The target is a universal stress protein from Chitinophagaceae.

Target sequence: MTNILVPTDFTAYSLMMAEQAMKNGNYEKCNIVLFHAFQPPVSPLDMLGAGHRDPSCELMSEPFRQACKQLKDSHGSRINKIIVRCMTGSTRSVFRNFVEANDIDLIYCPEDYYFKPVHDRSVDPQFLFKKCGVPVLKSGVRKTEPVYEQPFMPSFPMAAQ

Starting binder: HDDDEDDEEEEEEKKELVRQIKSRLDSYLKEQKNSGFKILKVEVGKDSIEIKVLISPNTSIYWLVKDGELSSERTIEF

Predicted structure:
Amino acid sequence: MTNILVPTDFTAYSLMMAEQAMKNGNYEKCNIVLFHAFQPPVSPLDMLGAGHRDPSCELMSEPFRQACKQLKDSHGSRINKIIVRCMTGSTRSVFRNFVEANDIDLIYCPEDYYFKPVHDRSVDPQFLFKKCGVPVLKSGVRKTEPVYEQPFMPSFPMAAQ
Amino acid sequence: HDDDEDDEEEEEEKKELVRQIKSRLDSYLKEQKNSGFKILKVEVGKDSIEIKVLISPNTSIYWLVKDGELSSERTIEF
Repeated sequence: MTNILVPTDFTAYSLMMAEQAMKNGNYEKCNIVLFHAFQPPVSPLDMLGAGHRDPSCELMSEPFRQACKQLKDSHGSRINKIIVRCMTGSTRSVFRNFVEANDIDLIYCPEDYYFKPVHDRSVDPQFLFKKCGVPVLKSGVRKTEPVYEQPFMPSFPMAAQ
Repeated sequence: HDDDEDDEEEEEEKKELVRQIKSRLDSYLKEQKNSGFKILKVEVGKDSIEIKVLISPNTSIYWLVKDGELSSERTIEF
């Protein structure tokens, strides 16, 4: 079972990236780990207190939850689980521990990945992915021979929903 | 004896930290009013602390203290 980490902004865009990651290799079956990192609070123990709100609760919308279920159901022969993992911590050392603890086999972060800070405490994951102990795949679509020098033959439409 | 006393103080500080973390988790479970909340793991090593909590059938929290750094992760499974 291959565990593929894909950064998420809690929108359908990150689920399109997850689908591309699954399709990019010859994985018989995979788990998709949708990853987001948050800055730690001053006291991490306060994350569980009555006055502290988990940022992931604000970001896990019902449309996003339904889109996760739909992606899994649409690819049930190739996707075993879709798992959202929100890490609180912002150092590479913490991320290496996360990678090890969660048995991450590879990270999919395409060349055109754009970090959108969807929360004040969101951390750009690209810094964390450097020297993290597992491969980082940057190409979600292998460019094939049909990519010609002719400017009117695009290989892949961008900005699709 | 200073070295021995320092080692004993460090072990007692780690035990107290684990006790405080566990107490905070118990308080959290009561505040959430969720019958599915369970403390699954509390481990204290020489250089690490691990705590895992199941807060619903598909949602868990994992806490790690390692190399002097505290982190957590919240997991939601689909």

All structures and binding effects here are computed rather than measured.

Should L25F be considered a downgrade from the reference, the best design so far and at present the starting binder? Binder L25, in the first helix, makes no steady contact with the target.

Prediction: Yes, a downgrade. F25 finds no steady contact either, while binder E31 and F78 stop packing against target A50 and K69, respectively. The contacts offer no clear cause, and the reference stays.

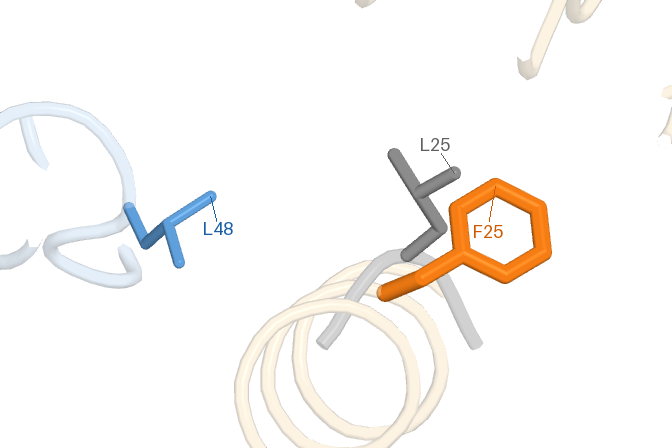
L25F near target L48, with the old side chain gray, the new one orange and target residues blue. In every panel, a dashed line is a polar contact in that particular model; the text goes by what most predictions agree on, which may be fewer bonds.

Is the E69M variant predicted to bind more tightly or more loosely than the reference? Binder E69, in the fourth strand, hydrogen-bonds to target T91 and S93 and rests against V94.

Prediction: Far more loosely, so the change is dropped. The variant has no reliable placement on the target. Methionine cannot stand in for a carboxylate that accepts hydrogen bonds, which probably costs the strand an anchor.

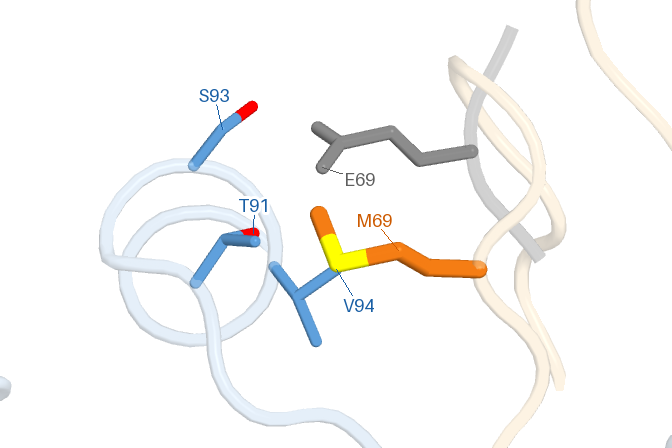
E69M with target T91, S93 and V94.

Would E31H strengthen the binder's modelled grip? Binder E31, in the first helix, lies against target A50 and hydrogen-bonds to its backbone.

Prediction: No, it weakens the grip greatly and is set aside. The binding position becomes uncertain. Histidine's shorter, more rigid side chain may be unable to meet this target loop as glutamate does.

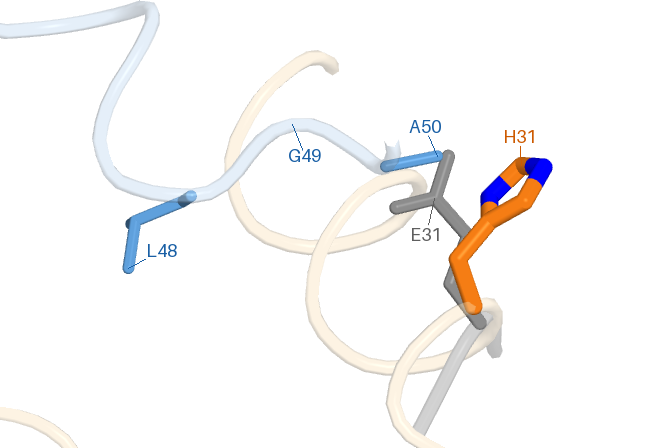
E31H with target L48, G49 and A50.

If we introduce I21M/F78D, should we expect the binder to improve? Binder I21, in the first helix, touches target L45. Binder F78, the last residue, nestles among target M60, R65, C68, K69, I82 and V84, and its backbone hydrogen-bonds to K72 and I82.

Prediction: No, expect a steep decline, with no dependable model of the complex. Putting a small, charged aspartate into a largely greasy pocket is the likelier cause, although the two changes are not separated. Neither is kept.

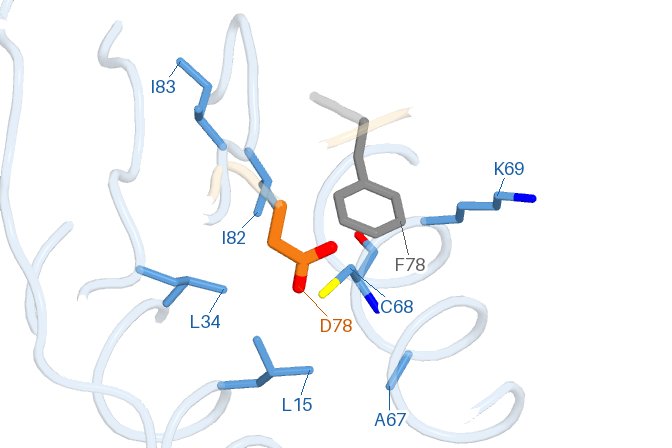
F78D with target residues including C68, K69 and I82.

Does E77A/F78M count as a downgrade? Binder E77, at the end of the fourth strand, forms a salt bridge with target K81 and leans on I83, while binder F78 fills the pocket by target C68 and I82.

Prediction: Yes, a severe one, and the reference stands. No convincing bound arrangement emerges. Alanine cannot form the salt bridge, and methionine, though hydrophobic, lacks a ring's broad face. Either loss could be responsible.

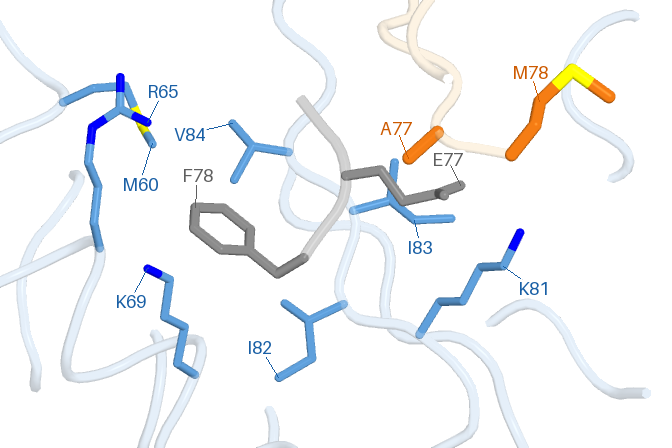
E77A/F78M with target M60, R65, K69, K81, I82, I83 and V84.

Should R24L bind more tightly or more loosely in the model? Binder R24, in the first helix, packs against target L45.

Prediction: More loosely, so arginine stays. L24 touches both target L45 and L48, yet the added hydrophobic contact does not pay off. Arginine's reach or polar tip may be useful here, but the contacts do not settle it.

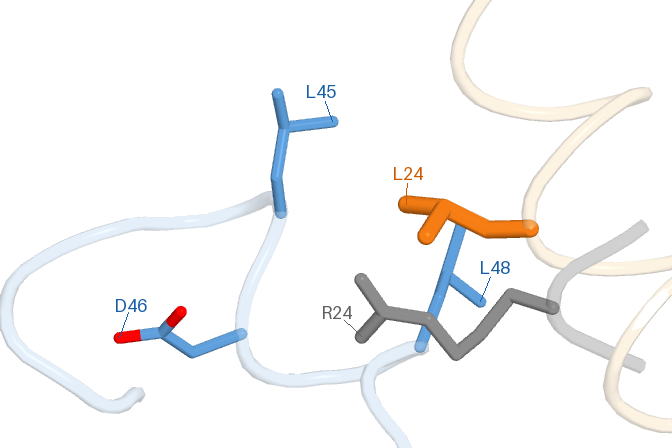
R24L with target L45, D46 and L48.

Would R24L/E73K strengthen the predicted grip? Binder R24 touches target L45. Binder E73, in the fourth strand, forms a salt bridge with target R85, packs on F98 and hydrogen-bonds to N102.

Prediction: No, it weakens the grip sharply, and the pair is discarded. The binder cannot be placed with confidence. R24L alone does less harm, so E73K probably adds to the damage by bringing a positive charge up to target R85.

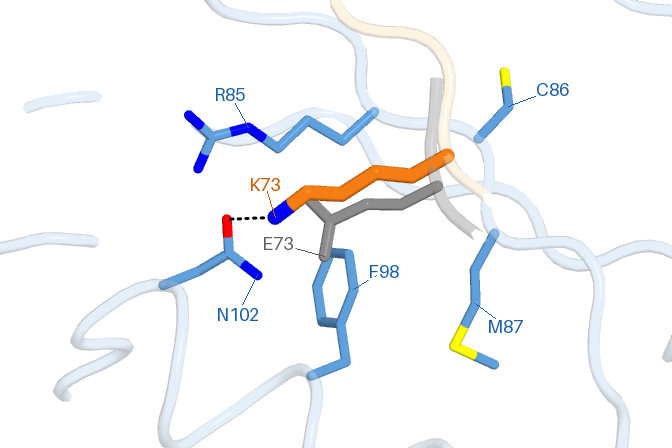
E73K with target R85, C86, M87, F98 and N102.

Should we expect an improvement from E73Q/T75L? Both binder residues meet target R85: E73 through its salt bridge, alongside contacts with F98 and N102, and T75 through packing and a hydrogen bond.

Prediction: No, expect a large decline, leaving the reference in place. The complex has no trustworthy structure. Removing a charge and a hydroxyl together may leave target R85 poorly partnered, though each change's share is unknown.

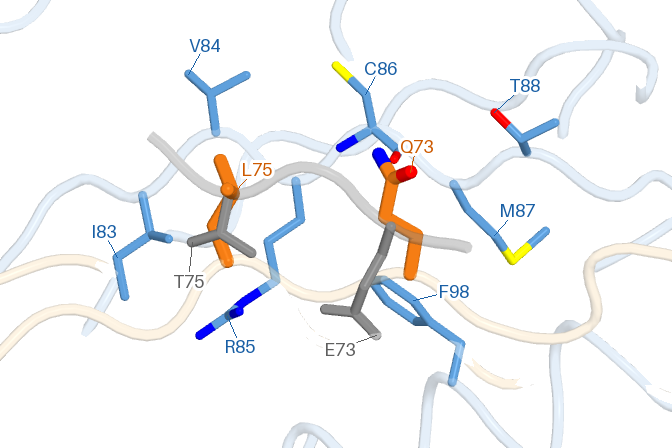
E73Q/T75L with target I83, R85, M87 and F98.

Is K66I/E77R a downgrade from the reference? Binder K66, in the third strand, only grazes target N97 and E100. Binder E77 pairs with target K81 and touches I83.

Prediction: Yes, a major downgrade, and it is not adopted. Where the binder sits is left unresolved. Arginine facing target K81 would turn attraction into repulsion, a plausible cause, but K66I may contribute too.

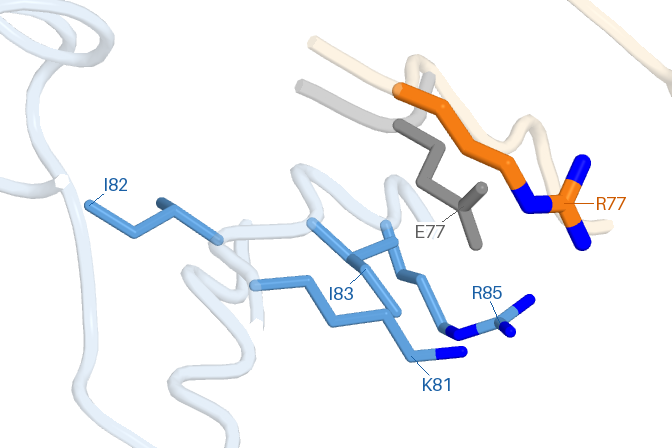
E77R with target K81, I82, I83 and R85.

Is Y28T/F78L expected to bind more tightly or more loosely? Binder Y28, in the first helix, covers target L48, and binder F78 occupies the pocket between target R65, C68, K69 and I82.

Prediction: Much more loosely, so both original residues remain. The model finds no secure way to dock the variant. Each change swaps an aromatic ring for something smaller, presumably leaving hydrophobic surface uncovered at one site or both.

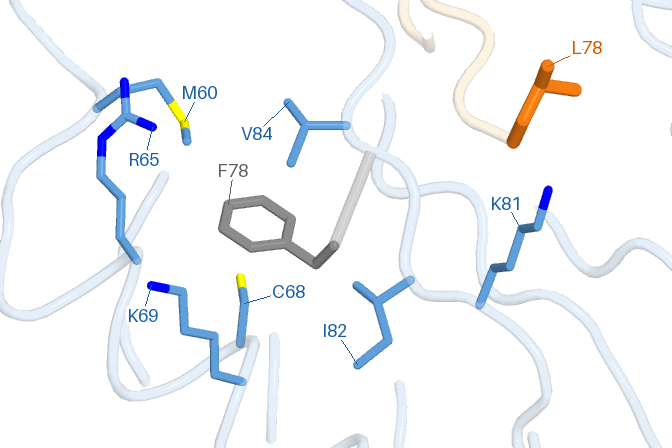
F78L with target M60, R65, C68, K69, I82 and V84.

Would I76K strengthen the computed grip? Binder I76, in the fourth strand, packs against target M60 and makes a backbone hydrogen bond with V84.

Prediction: Yes, it strengthens binding and becomes the reference. K76 keeps both contacts, its long carbon chain apparently serving M60 well enough. Binder E31 and F78 lose their packing on target A50 and K69, as with L25F, so those losses need not be harmful. The contacts do not explain the gain.

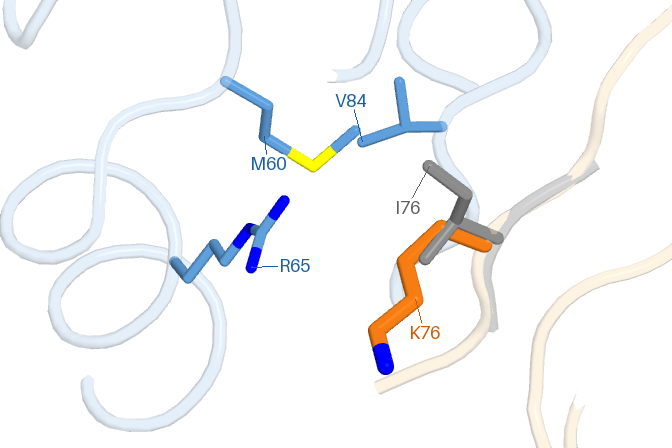
I76K with target M60, R65 and V84.

If we add E73V/R74F, should we expect the binder to improve? Binder E73 contacts target R85, F98 and N102. Its neighbor R74 lies against target D54 and pairs with the backbone of C86.

Prediction: Yes, improvement is expected, and both changes join K76 in the reference. V73 packs against target R85, M87 and F98. F74 keeps the backbone bond and spreads over target D54, S56, C57 and M60, while binder F78 loses touch with M60. Broader nonpolar packing probably drives the gain, though neither change can be credited alone. The salt bridge at binder position 73 is dispensable in this combination.

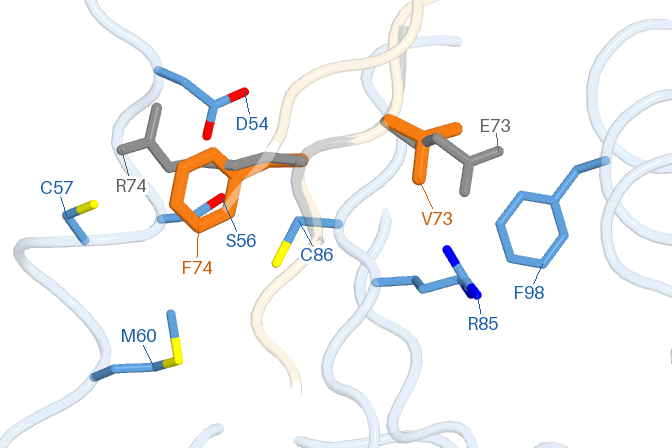
E73V/R74F with target D54, S56, C57, M60, R85, C86 and F98.

Should Y28F/W63Y be considered a downgrade? Binder Y28 rests on target L48, and binder W63, in the third strand, touches target M47 and L48.

Prediction: No, an upgrade, and the pair is carried forward. F28 and Y63 both pack on target L48, and position 63 gives up M47. The trimmer rings may fit better around the leucine, but no new contact accounts for the gain, and it cannot be assigned to either change.

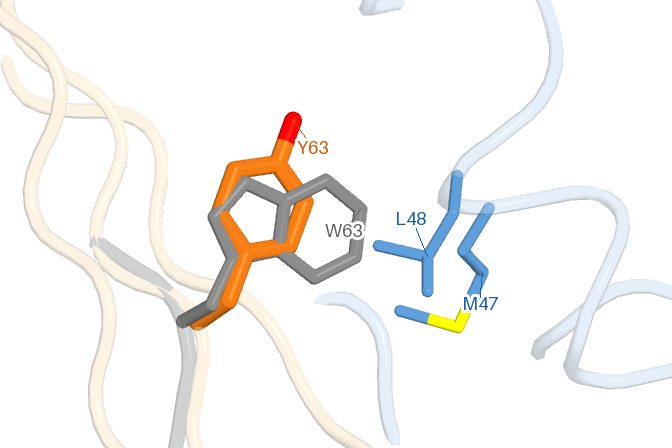
W63Y with target M47 and L48.

Is F78G predicted to bind more tightly or more loosely? In the reference, binder F78 packs against target R65, C68, K69 and I82, with backbone hydrogen bonds to K72 and I82.

Prediction: Far more loosely, so F78 stays. No reliable bound structure remains. Glycine empties the pocket and makes the chain end more flexible. This step isolates position 78, suggesting that losing its ring also hurts the earlier variants with aspartate, methionine and leucine there.

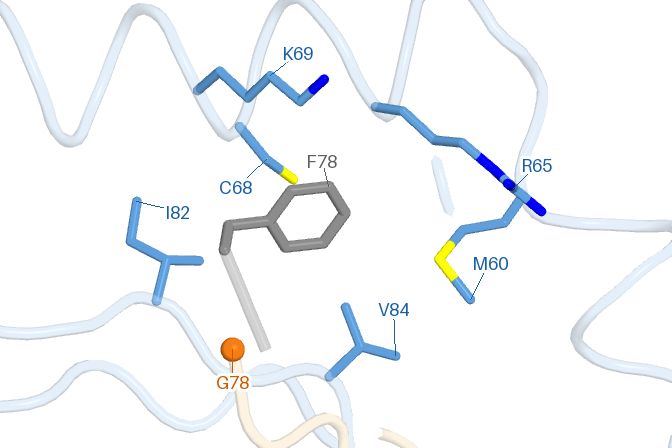
F78G with target M60, R65, C68, K69, I82 and V84.

Would F28Q/F74Y strengthen the modelled grip? Binder F28 covers target L48. Binder F74 lies across target D54, S56, C57 and M60 and bonds to the backbone of C86.

Prediction: No, it weakens the grip greatly, and the reference is unchanged. Q28 and Y74 keep the same partners, but binder Q20 loses target L45 and binder L64 loses target N97. Both changes add polar groups where nonpolar rings pack, which may be costly at either site.

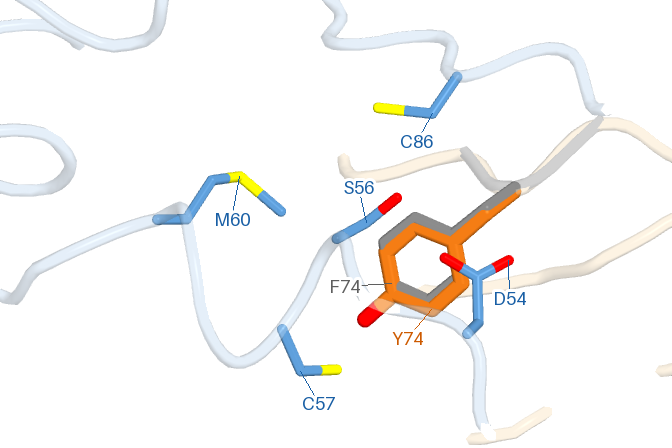
F74Y with target D54, S56, C57, M60 and C86.

If we introduce I21V, should we expect the binder to improve? In the reference, binder I21 touches target L45 and L48.

Prediction: No, expect no meaningful change, so I21 is retained. The shorter V21 reaches only L48. Meanwhile, binder R24 gains a hydrogen bond to the backbone of target L45, and binder L70 packs against that same residue, perhaps making up the loss.

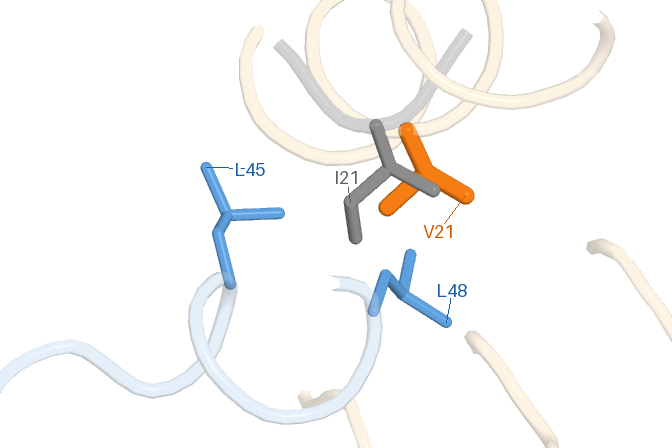
I21V with target L45 and L48.

The best design overall carries Y28F/W63Y/E73V/R74F/I76K. It is predicted to be far better than the starting binder, and its interface is modelled with confidence.

Final binder: HDDDEDDEEEEEEKKELVRQIKSRLDSFLKEQKNSGFKILKVEVGKDSIEIKVLISPNTSIYYLVKDGELSSVFTKEF

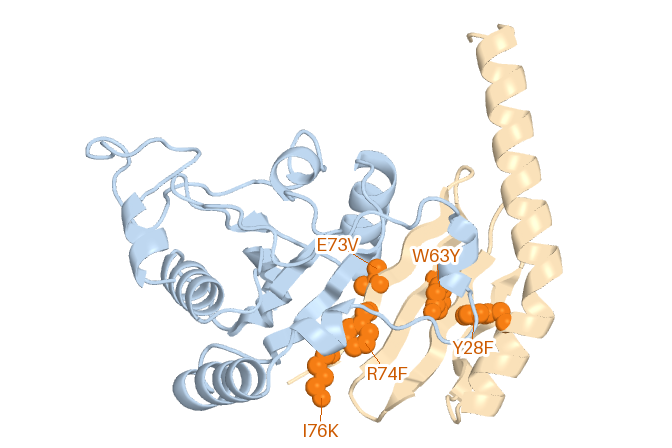
The whole final complex, with the target pale blue, the binder pale orange and the side chains that differ from the start as orange spheres.

The predictions favor a binder strand that pairs with the target's backbone, running from binder S72, F74 and K76 to the terminal F78, opposite target T88, C86, V84 and I82. The clearest side-chain preferences are phenylalanine at binder position 78 for the pocket by target C68 and I82, glutamate at 69 for target T91 and S93, and glutamate at 31 beside target A50. Lysine is preferred to isoleucine at 76.

With evidence only from paired changes, they also favor valine at binder position 73 against target M87 and F98, phenylalanine at 74 over target C57 and M60, and aromatic rings at 28 and 63 around target L48. The same caution applies to keeping binder T75 for target R85 and binder E77 for target K81. Position 21 accepts isoleucine or valine.

The predictions argue against removing the ring at binder position 78, placing positive charges opposite target K81 or R85, and making positions 28 and 74 more polar together. Hydrophobic swaps are not favored everywhere, as L25F, R24L and E69M are each predicted to weaken binding.